# Tuning a nanobody against an HxlR family regulator

The target is an HxlR family transcriptional regulator from Halobacteria, possibly a single domain of it. The binding site is a helical surface that mixes charged and hydrophobic side chains. All structures and binding effects here are computed, not measured.

Target sequence: MAHEHPEYDPADRVAEDAELAEFFDLLGRPHTTAILRRFACDSGPWRYSELQETLDISPTTLSNRLAALTEAGIIERESYDEIPPRVEYSTTAKGEALRPPFEELLVWIDSYD

Starting nanobody (116 residues): QVQLVESGGGLVRTGGSLRLSCAASGSISSFNIFKWYRQAPGLQREWIATILSSGRTSYASSVEGRFTGSRENEETVYLYLNNLEPEDTAVYYCEVYDLLEGRSYWGQGTQVTVSS

Predicted complex (target, then binder):
Amino acid sequence: MAHEHPEYDPADRVAEDAELAEFFDLLGRPHTTAILRRFACDSGPWRYSELQETLDISPTTLSNRLAALTEAGIIERESYDEIPPRVEYSTTAKGEALRPPFEELLVWIDSYD
Amino acid sequence: QVQLVESGGGLVRTGGSLRLSCAASGSISSFNIFKWYRQAPGLQREWIATILSSGRTSYASSVEGRFTGSRENEETVYLYLNNLEPEDTAVYYCEVYDLLEGRSYWGQGTQVTVSS
């Protein structure tokens, strides 16, 4: 049986902590978790107007949050060359993989509140 | 308005088995978590099982290996109680936490009585 030799490197922990902090900064922005809950219920595709109606968020805020989630690779934005243009958002494979840990966080919060 | 109804409780002898059901009615989102609890006379309510939206389960150590939770769909879960002992006598409660709304709903409970 091959041994997994634990290679402890303090720089790896520091880098991991920085990545985690960036991720929590993303989640901590107003309305981000509400958007994630919506995508957890229905992976899409969602038109922008459908998200706006469902979430009751100002257009500027919704646009900024969707852009940040797209940049993080959690959702993907697809633009269709139609007249008028159509833009849709869907959960990526990375975003789908986020659902279980997101659920566990919500369970944890509920358990101690 | 969401309502939860537990069923399947009853009187059973030591070593017996029961299946509890919990069904949510009304508008509950598909992003939800079911939990099972029990409360024996004179004791605090005890968490015993969680069933995630994916169907993944977790259990309190007191029941692991004997109780099995399963999800039928977004609105209905089961708890299979096996190898029951008198110490399992309690009212069993179901909770659903709607992760979209951020709200919990509770059932009224179902009595399980295990005779020696």

Numbering is sequential along each chain and follows no antibody scheme. The site spans target Arg37 to Cys41 and Arg99 to Ser111. Each trial mutates the binder and compares the result with the parent sequence, meaning the best design so far.

## The CDR2 and CDR3 loops

Q: Trial 1. Does Ser58Arg make this a better binder?

A: Yes, it is predicted to. Binder Ser58, in CDR2, has no stable contact with the target. The longer, positive arginine forms a salt bridge with target Glu104, which probably explains the gain. The mutation joins the parent sequence.

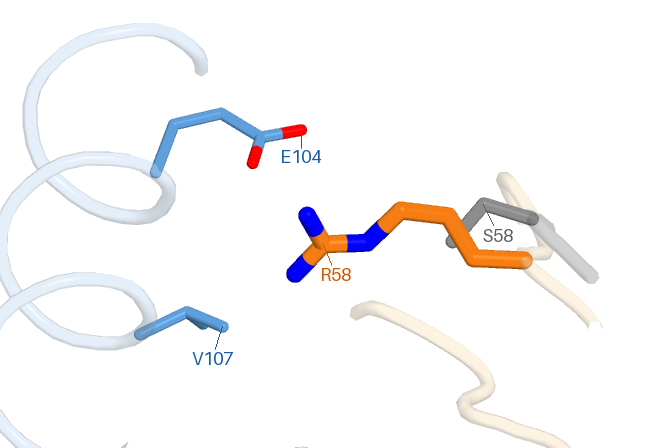
Ser58Arg near target Glu104 and Val107, with the old side chain gray, the new one orange and target residues blue. Dashes in these pictures mark polar contacts in a single prediction; the text goes by what most predictions agree on, which may be fewer bonds.

Q: Trial 2. What does Gly102Glu do to affinity?

A: It reduces the predicted affinity. Binder Gly102, in CDR3, only grazes target Arg37, whereas glutamate packs against it and forms a salt bridge. However, binder Ile33 loses contact with target Val107, and binder Tyr97 with target Asp110. The new charge pair apparently does not repay those losses, and the parent sequence stays.

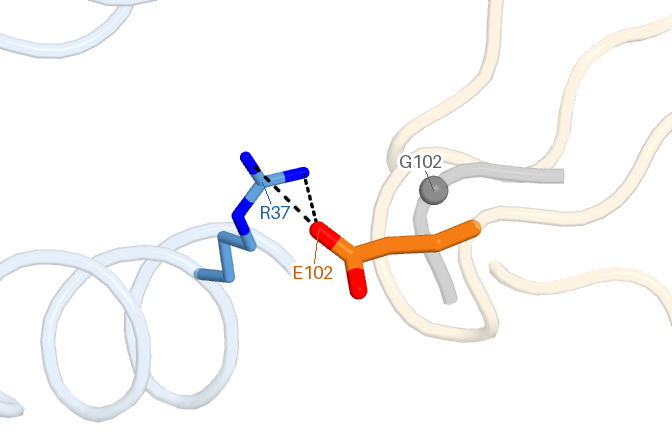
Gly102Glu beside target Arg37.

Q: Trial 3. Would Leu52Gln/Leu99Asp be a stronger or a weaker candidate?

A: Far weaker, by prediction. In the parent sequence both leucines rest on target Glu103. Binder Leu99, in CDR3, also packs against target Leu106 and hydrogen-bonds through its backbone to target Arg37. The variant has no reliable bound pose. Aspartate may suit this acidic and hydrophobic patch poorly, but either mutation could be responsible. Neither is kept.

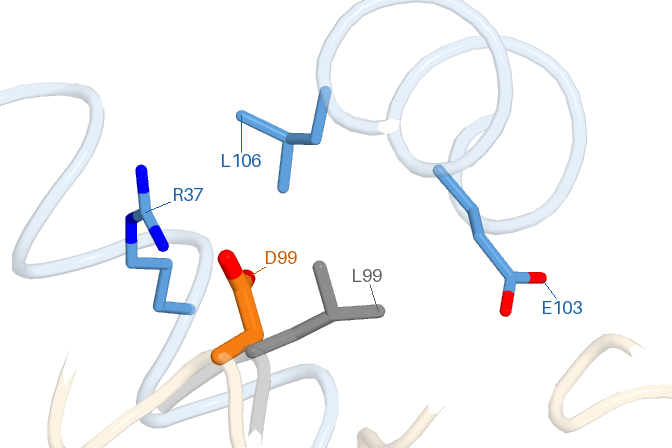
Leu99Asp, overlaid on the parent sequence's pose, with target Arg37, Glu103 and Leu106.

Q: Trial 4. Does Ser54Gly tend to improve or spoil binding?

A: It tends to spoil modelled binding and is dropped. Serine and glycine at this CDR2 position both just brush target Glu103, so the contacts offer no explanation. Glycine might make the loop too flexible.

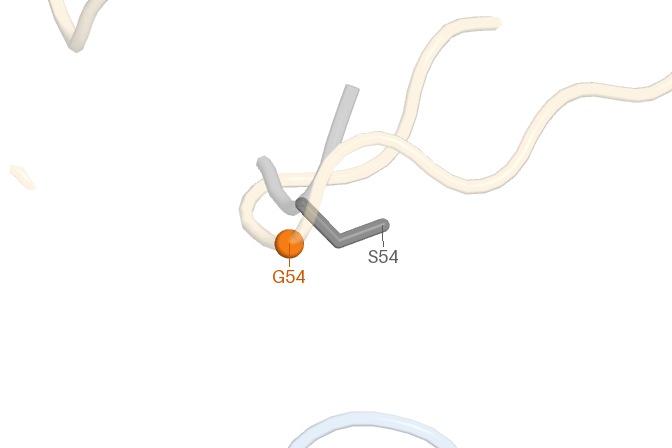
Ser54Gly, with no target residue close enough to draw.

## Around target Arg37 and Cys41

Q: Trial 5. What is the binding outcome of Phe31Asp?

A: A large predicted reduction. Binder Phe31, in CDR1, bridges both stretches of the site, packing against target Arg37, Ala40, Cys41, Arg99, Phe102, Glu103 and Leu106. With aspartate, no dependable pose emerges. A small, charged side chain presumably cannot fill the ring's place and is costly to bury. Phenylalanine stays.

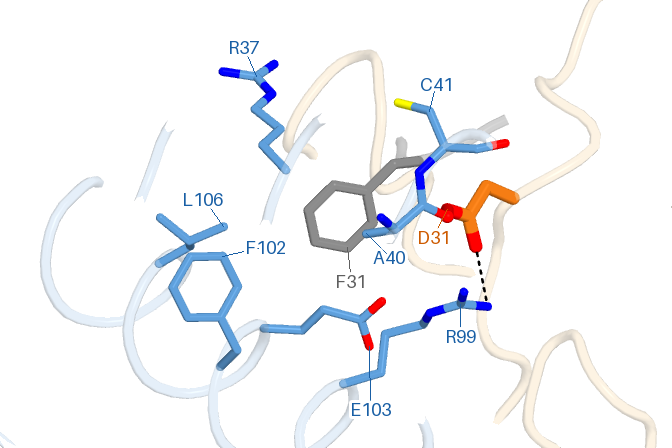
Phe31Asp among target Arg37, Ala40, Cys41, Arg99, Phe102, Glu103 and Leu106.

Q: Trial 6. Should I expect Leu99Val to leave binding intact, or change it?

A: Expect it to stay about the same. Valine keeps the backbone bond to target Arg37 and the packing on target Leu106, but no longer packs on target Glu103. Binder Tyr97 gains a hydrogen bond to target Arg37, while binder Phe31 and Ile33 lose some packing. These changes seem to balance, and the parent sequence is unchanged.

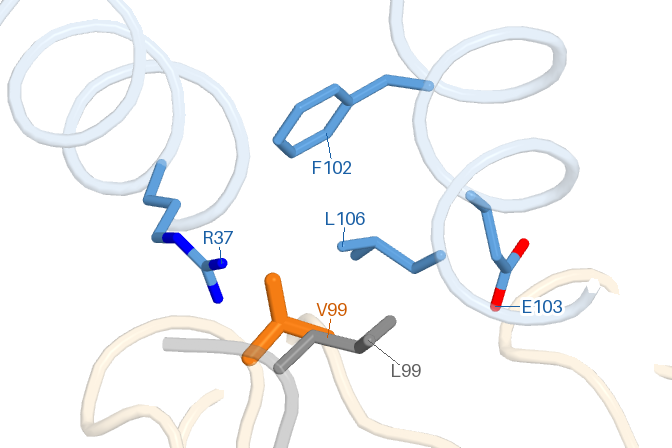
Leu99Val with target Arg37, Phe102, Glu103 and Leu106.

Q: Trial 7. Does Ser30Asn/Arg58Ala make a better binder?

A: No, a worse one in the prediction. In CDR1, asparagine keeps serine's hydrogen bonds to target Cys41 and Arg99 and adds packing on that cysteine. Alanine gives up the salt bridge to target Glu104. That loss is the likelier cause, given trial 1, although the mutations are not tested separately. Both are discarded.

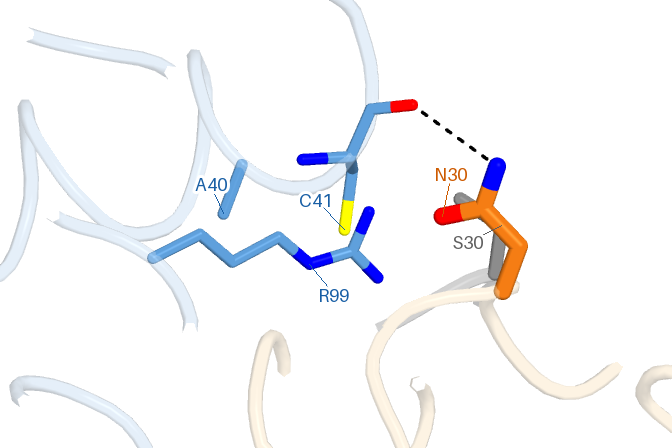
Ser30Asn beside target Ala40, Cys41 and Arg99.

## Along the target helix from Glu103 to Ser111

Q: Trial 8. What does Ile33Phe do to affinity?

A: It raises the predicted affinity. In CDR1, isoleucine packs on target Glu103 and Val107, while phenylalanine covers target Val107 and Asp110. Binder Lys35 also gains a hydrogen bond to target Ser111. The broader ring seems to fit this helix face well enough to offset binder Glu95 coming near the like-charged target Asp110. Phe33 enters the parent sequence.

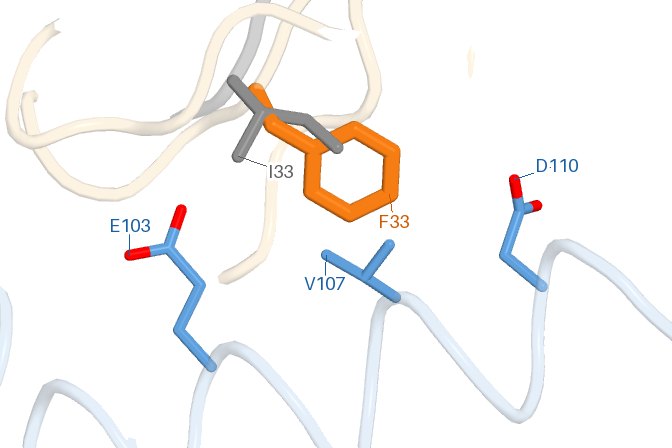
Ile33Phe with target Glu103, Val107 and Asp110.

Q: Trial 9. Would Leu99Glu/Gly102Tyr be a stronger or a weaker candidate?

A: Much weaker, the prediction suggests. No credible pose remains to preserve binder Leu99's contacts with target Arg37, Glu103 and Leu106. As in trial 3, an acid at binder position 99 may repel target Glu103. Tyrosine could also crowd the spot where glycine skims target Arg37, so the cause is unresolved. Neither mutation is kept.

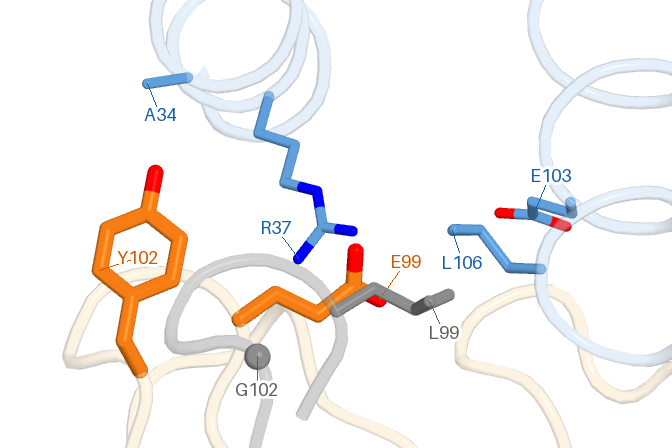
Leu99Glu/Gly102Tyr with target Ala34, Arg37, Glu103 and Leu106.

Q: Trial 10. Does Lys35Ile tend to improve or spoil binding?

A: It spoils predicted binding badly. Binder Lys35, in CDR1, forms a salt bridge with target Asp110 and a hydrogen bond with target Ser111. An isoleucine side chain can make neither, which probably explains why the variant finds no convincing pose. Lysine stays.

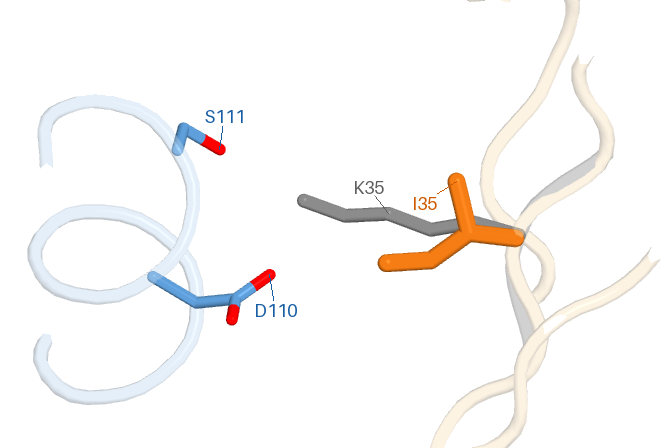
Lys35Ile, overlaid on the parent sequence's pose, near target Asp110 and Ser111.

Q: Trial 11. What is the binding outcome of Phe33Pro?

A: A steep computed drop. Proline still packs on target Val107 but loses phenylalanine's contact with target Asp110. It offers less surface and restricts the backbone, and either could matter. The mutation is dropped.

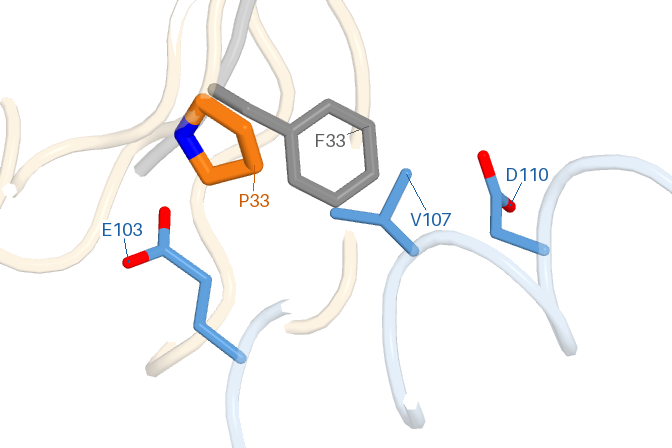
Phe33Pro with target Glu103, Val107 and Asp110.

Q: Trial 12. Should I expect Phe33Tyr/Leu99Ile to leave binding intact, or change it?

A: Expect it to remain roughly intact. Tyrosine stays on target Val107 and trades packing on target Asp110 for a hydrogen bond, while isoleucine reproduces leucine's contacts. Binder Tyr97 gains a hydrogen bond to target Arg37, but binder Ser30 and Lys35 lose theirs to target Cys41 and Ser111, respectively. The pair looks like an even exchange, so the parent sequence stands.

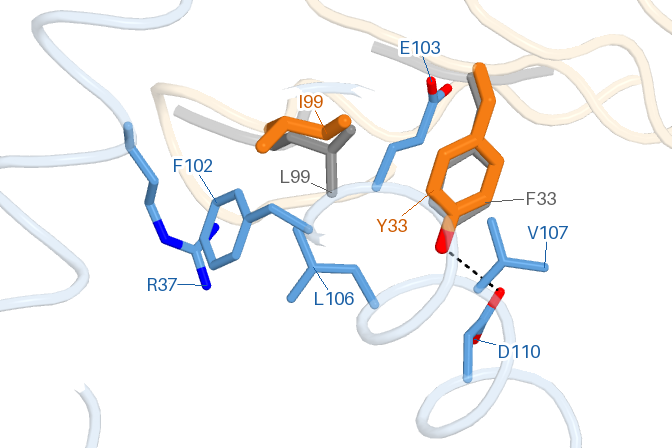
Phe33Tyr/Leu99Ile with target Arg37, Glu103, Leu106, Val107 and Asp110.

## Across the three loops

Q: Trial 13. Does Leu100Ile make a better binder?

A: No, it is predicted to make a far worse one. Both residues at this CDR3 position pack on target Arg37, Arg38 and Cys41, so the contacts do not account for the drop. Isoleucine branches closer to the backbone and may fit the loop less well. Leucine stays.

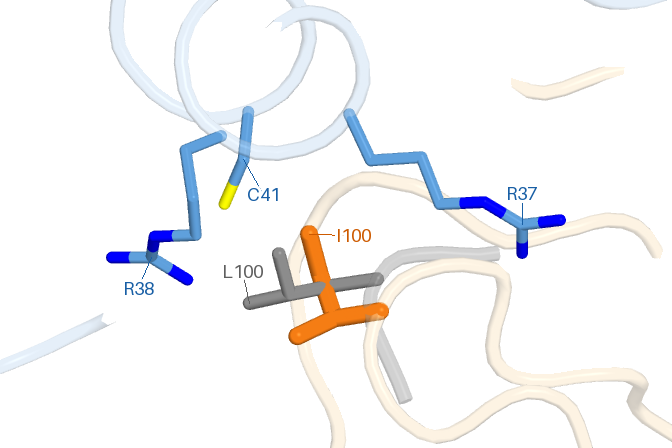
Leu100Ile against target Arg37, Arg38 and Cys41.

Q: Trial 14. What does Leu52Val do to affinity?

A: It lowers the modelled affinity. Both side chains at this CDR2 position pack on target Glu103, leaving no obvious lost contact. The shorter valine may cover the glutamate's carbon chain less fully. It is not kept.

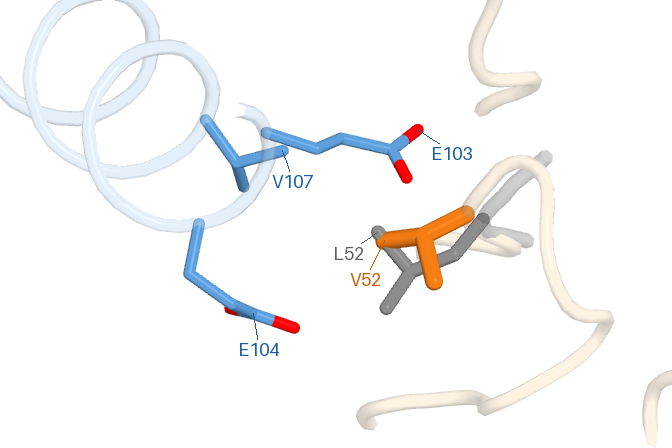
Leu52Val near target Glu103, Glu104 and Val107.

Q: Trial 15. Would Asn32Tyr be a stronger or a weaker candidate?

A: Far weaker, as modelled. Either residue at this CDR1 position makes only glancing contact with target Glu103. Elsewhere, binder Ser30 gains a backbone hydrogen bond to target Arg99, binder Lys35 loses its bond to target Ser111, and binder Glu95 is no longer near target Asp110. These mixed shifts hardly explain so large a loss, though the bulky ring may disturb the loop. Asparagine stays.

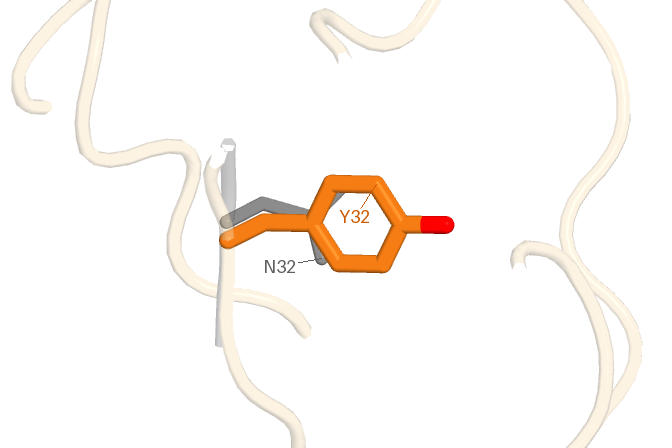
Asn32Tyr, with no target residue near enough to show.

Q: Trial 16. Does Ser29Phe/Leu99Ile tend to improve or spoil binding?

A: It tends to improve predicted binding. Phenylalanine in CDR1 only skims target Cys41, as serine does, and isoleucine keeps leucine's contacts. The differences lie elsewhere: binder Phe33 reaches target Leu106, binder Lys35 hydrogen-bonds to the backbone of target Val107, and binder Tyr97 bonds to target Arg37. Meanwhile, binder Ser30 loses its bond to target Cys41, and binder Phe31 leaves target Phe102. The interface may be settling into a better fit, but neither mutation can be credited alone. Both join the parent sequence.

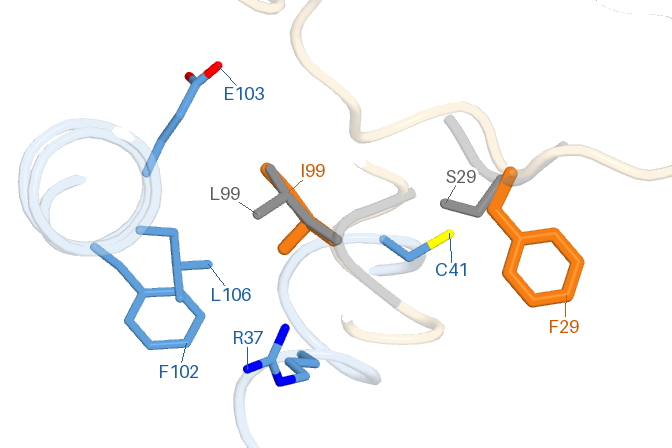
Ser29Phe/Leu99Ile with target Arg37, Cys41, Phe102, Glu103 and Leu106.

Q: Trial 17. What is the binding outcome of Phe33Thr?

A: A large predicted loss. Binder Phe33 now spans target Leu106, Val107 and Asp110, and threonine yields no trustworthy pose. Together with the isoleucine, proline and tyrosine variants, this suggests that the position needs a large, mostly hydrophobic side chain. Phenylalanine stays.

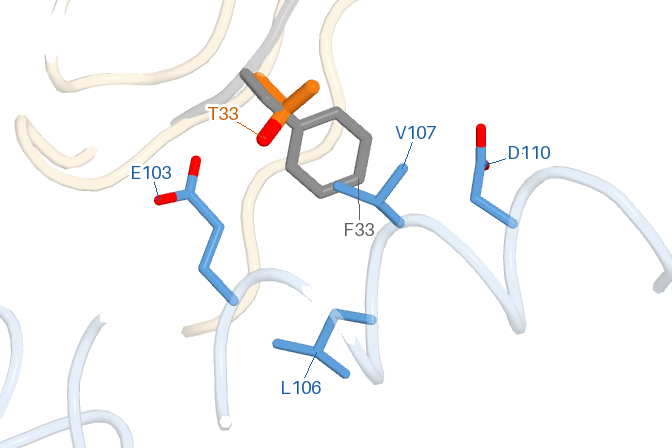
Phe33Thr, overlaid on the parent sequence's pose, with target Glu103, Leu106, Val107 and Asp110.

Q: Trial 18. Should I expect Arg58Asn/Gly102Tyr to leave binding intact, or change it?

A: Expect a change, much for the worse. Asparagine loses the salt bridge and hardly reaches target Glu104. The new tyrosine and binder Ile99 both gain packing on target Arg37, but binder Tyr97 loses its contacts with target Arg37 and Leu106, and binder Lys35 its bond to target Val107. Lost charge pairing and crowding in CDR3 may both contribute. Neither mutation is kept.

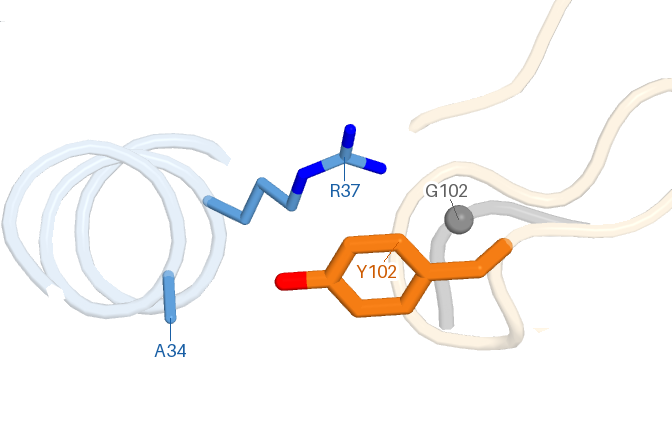
Gly102Tyr near target Ala34 and Arg37.

## What the target asks of a binder

The best design comes from trial 16 and carries Ser29Phe/Ile33Phe/Ser58Arg/Leu99Ile. It is predicted to bind far better than the starting nanobody, with moderate confidence in the modelled interface.

Final sequence: QVQLVESGGGLVRTGGSLRLSCAASGSIFSFNFFKWYRQAPGLQREWIATILSSGRTRYASSVEGRFTGSRENEETVYLYLNNLEPEDTAVYYCEVYDILEGRSYWGQGTQVTVSS

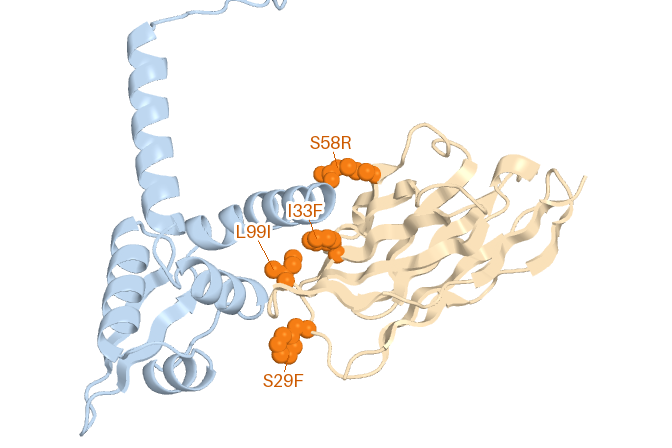
The whole final complex, with the target pale blue, the binder pale orange and side chains that differ from the start as orange spheres.

The predictions favor a hydrophobic center. Binder position 31 suits an aromatic ring against target Ala40, Cys41, Arg99 and Glu103, and position 33 another over target Leu106, Val107 and Asp110. Position 99 accepts leucine, isoleucine or valine against target Leu106, with its backbone bonded to target Arg37. Leucine is preferred at binder position 100, by target Arg37, Arg38 and Cys41, and at position 52, by target Glu103.

Around that center, they favor long, positive side chains facing the target's acids: binder Lys35 toward Asp110 and binder Arg58 toward Glu104. Binder Ser53, Tyr97 and Ser104 add hydrogen bonds to target Glu103, Arg37 and Asp110, respectively, though these three are untested by mutation.

The predictions argue against an acid at binder position 31, small residues at 33, glycine at 54, tyrosine at 32, and giving up either positive charge. Acids at 99 also look unfavorable, although they appear only in double mutations. Glycine is the safer choice at binder position 102, since every variant with a larger residue there fares worse despite any added contact with target Arg37.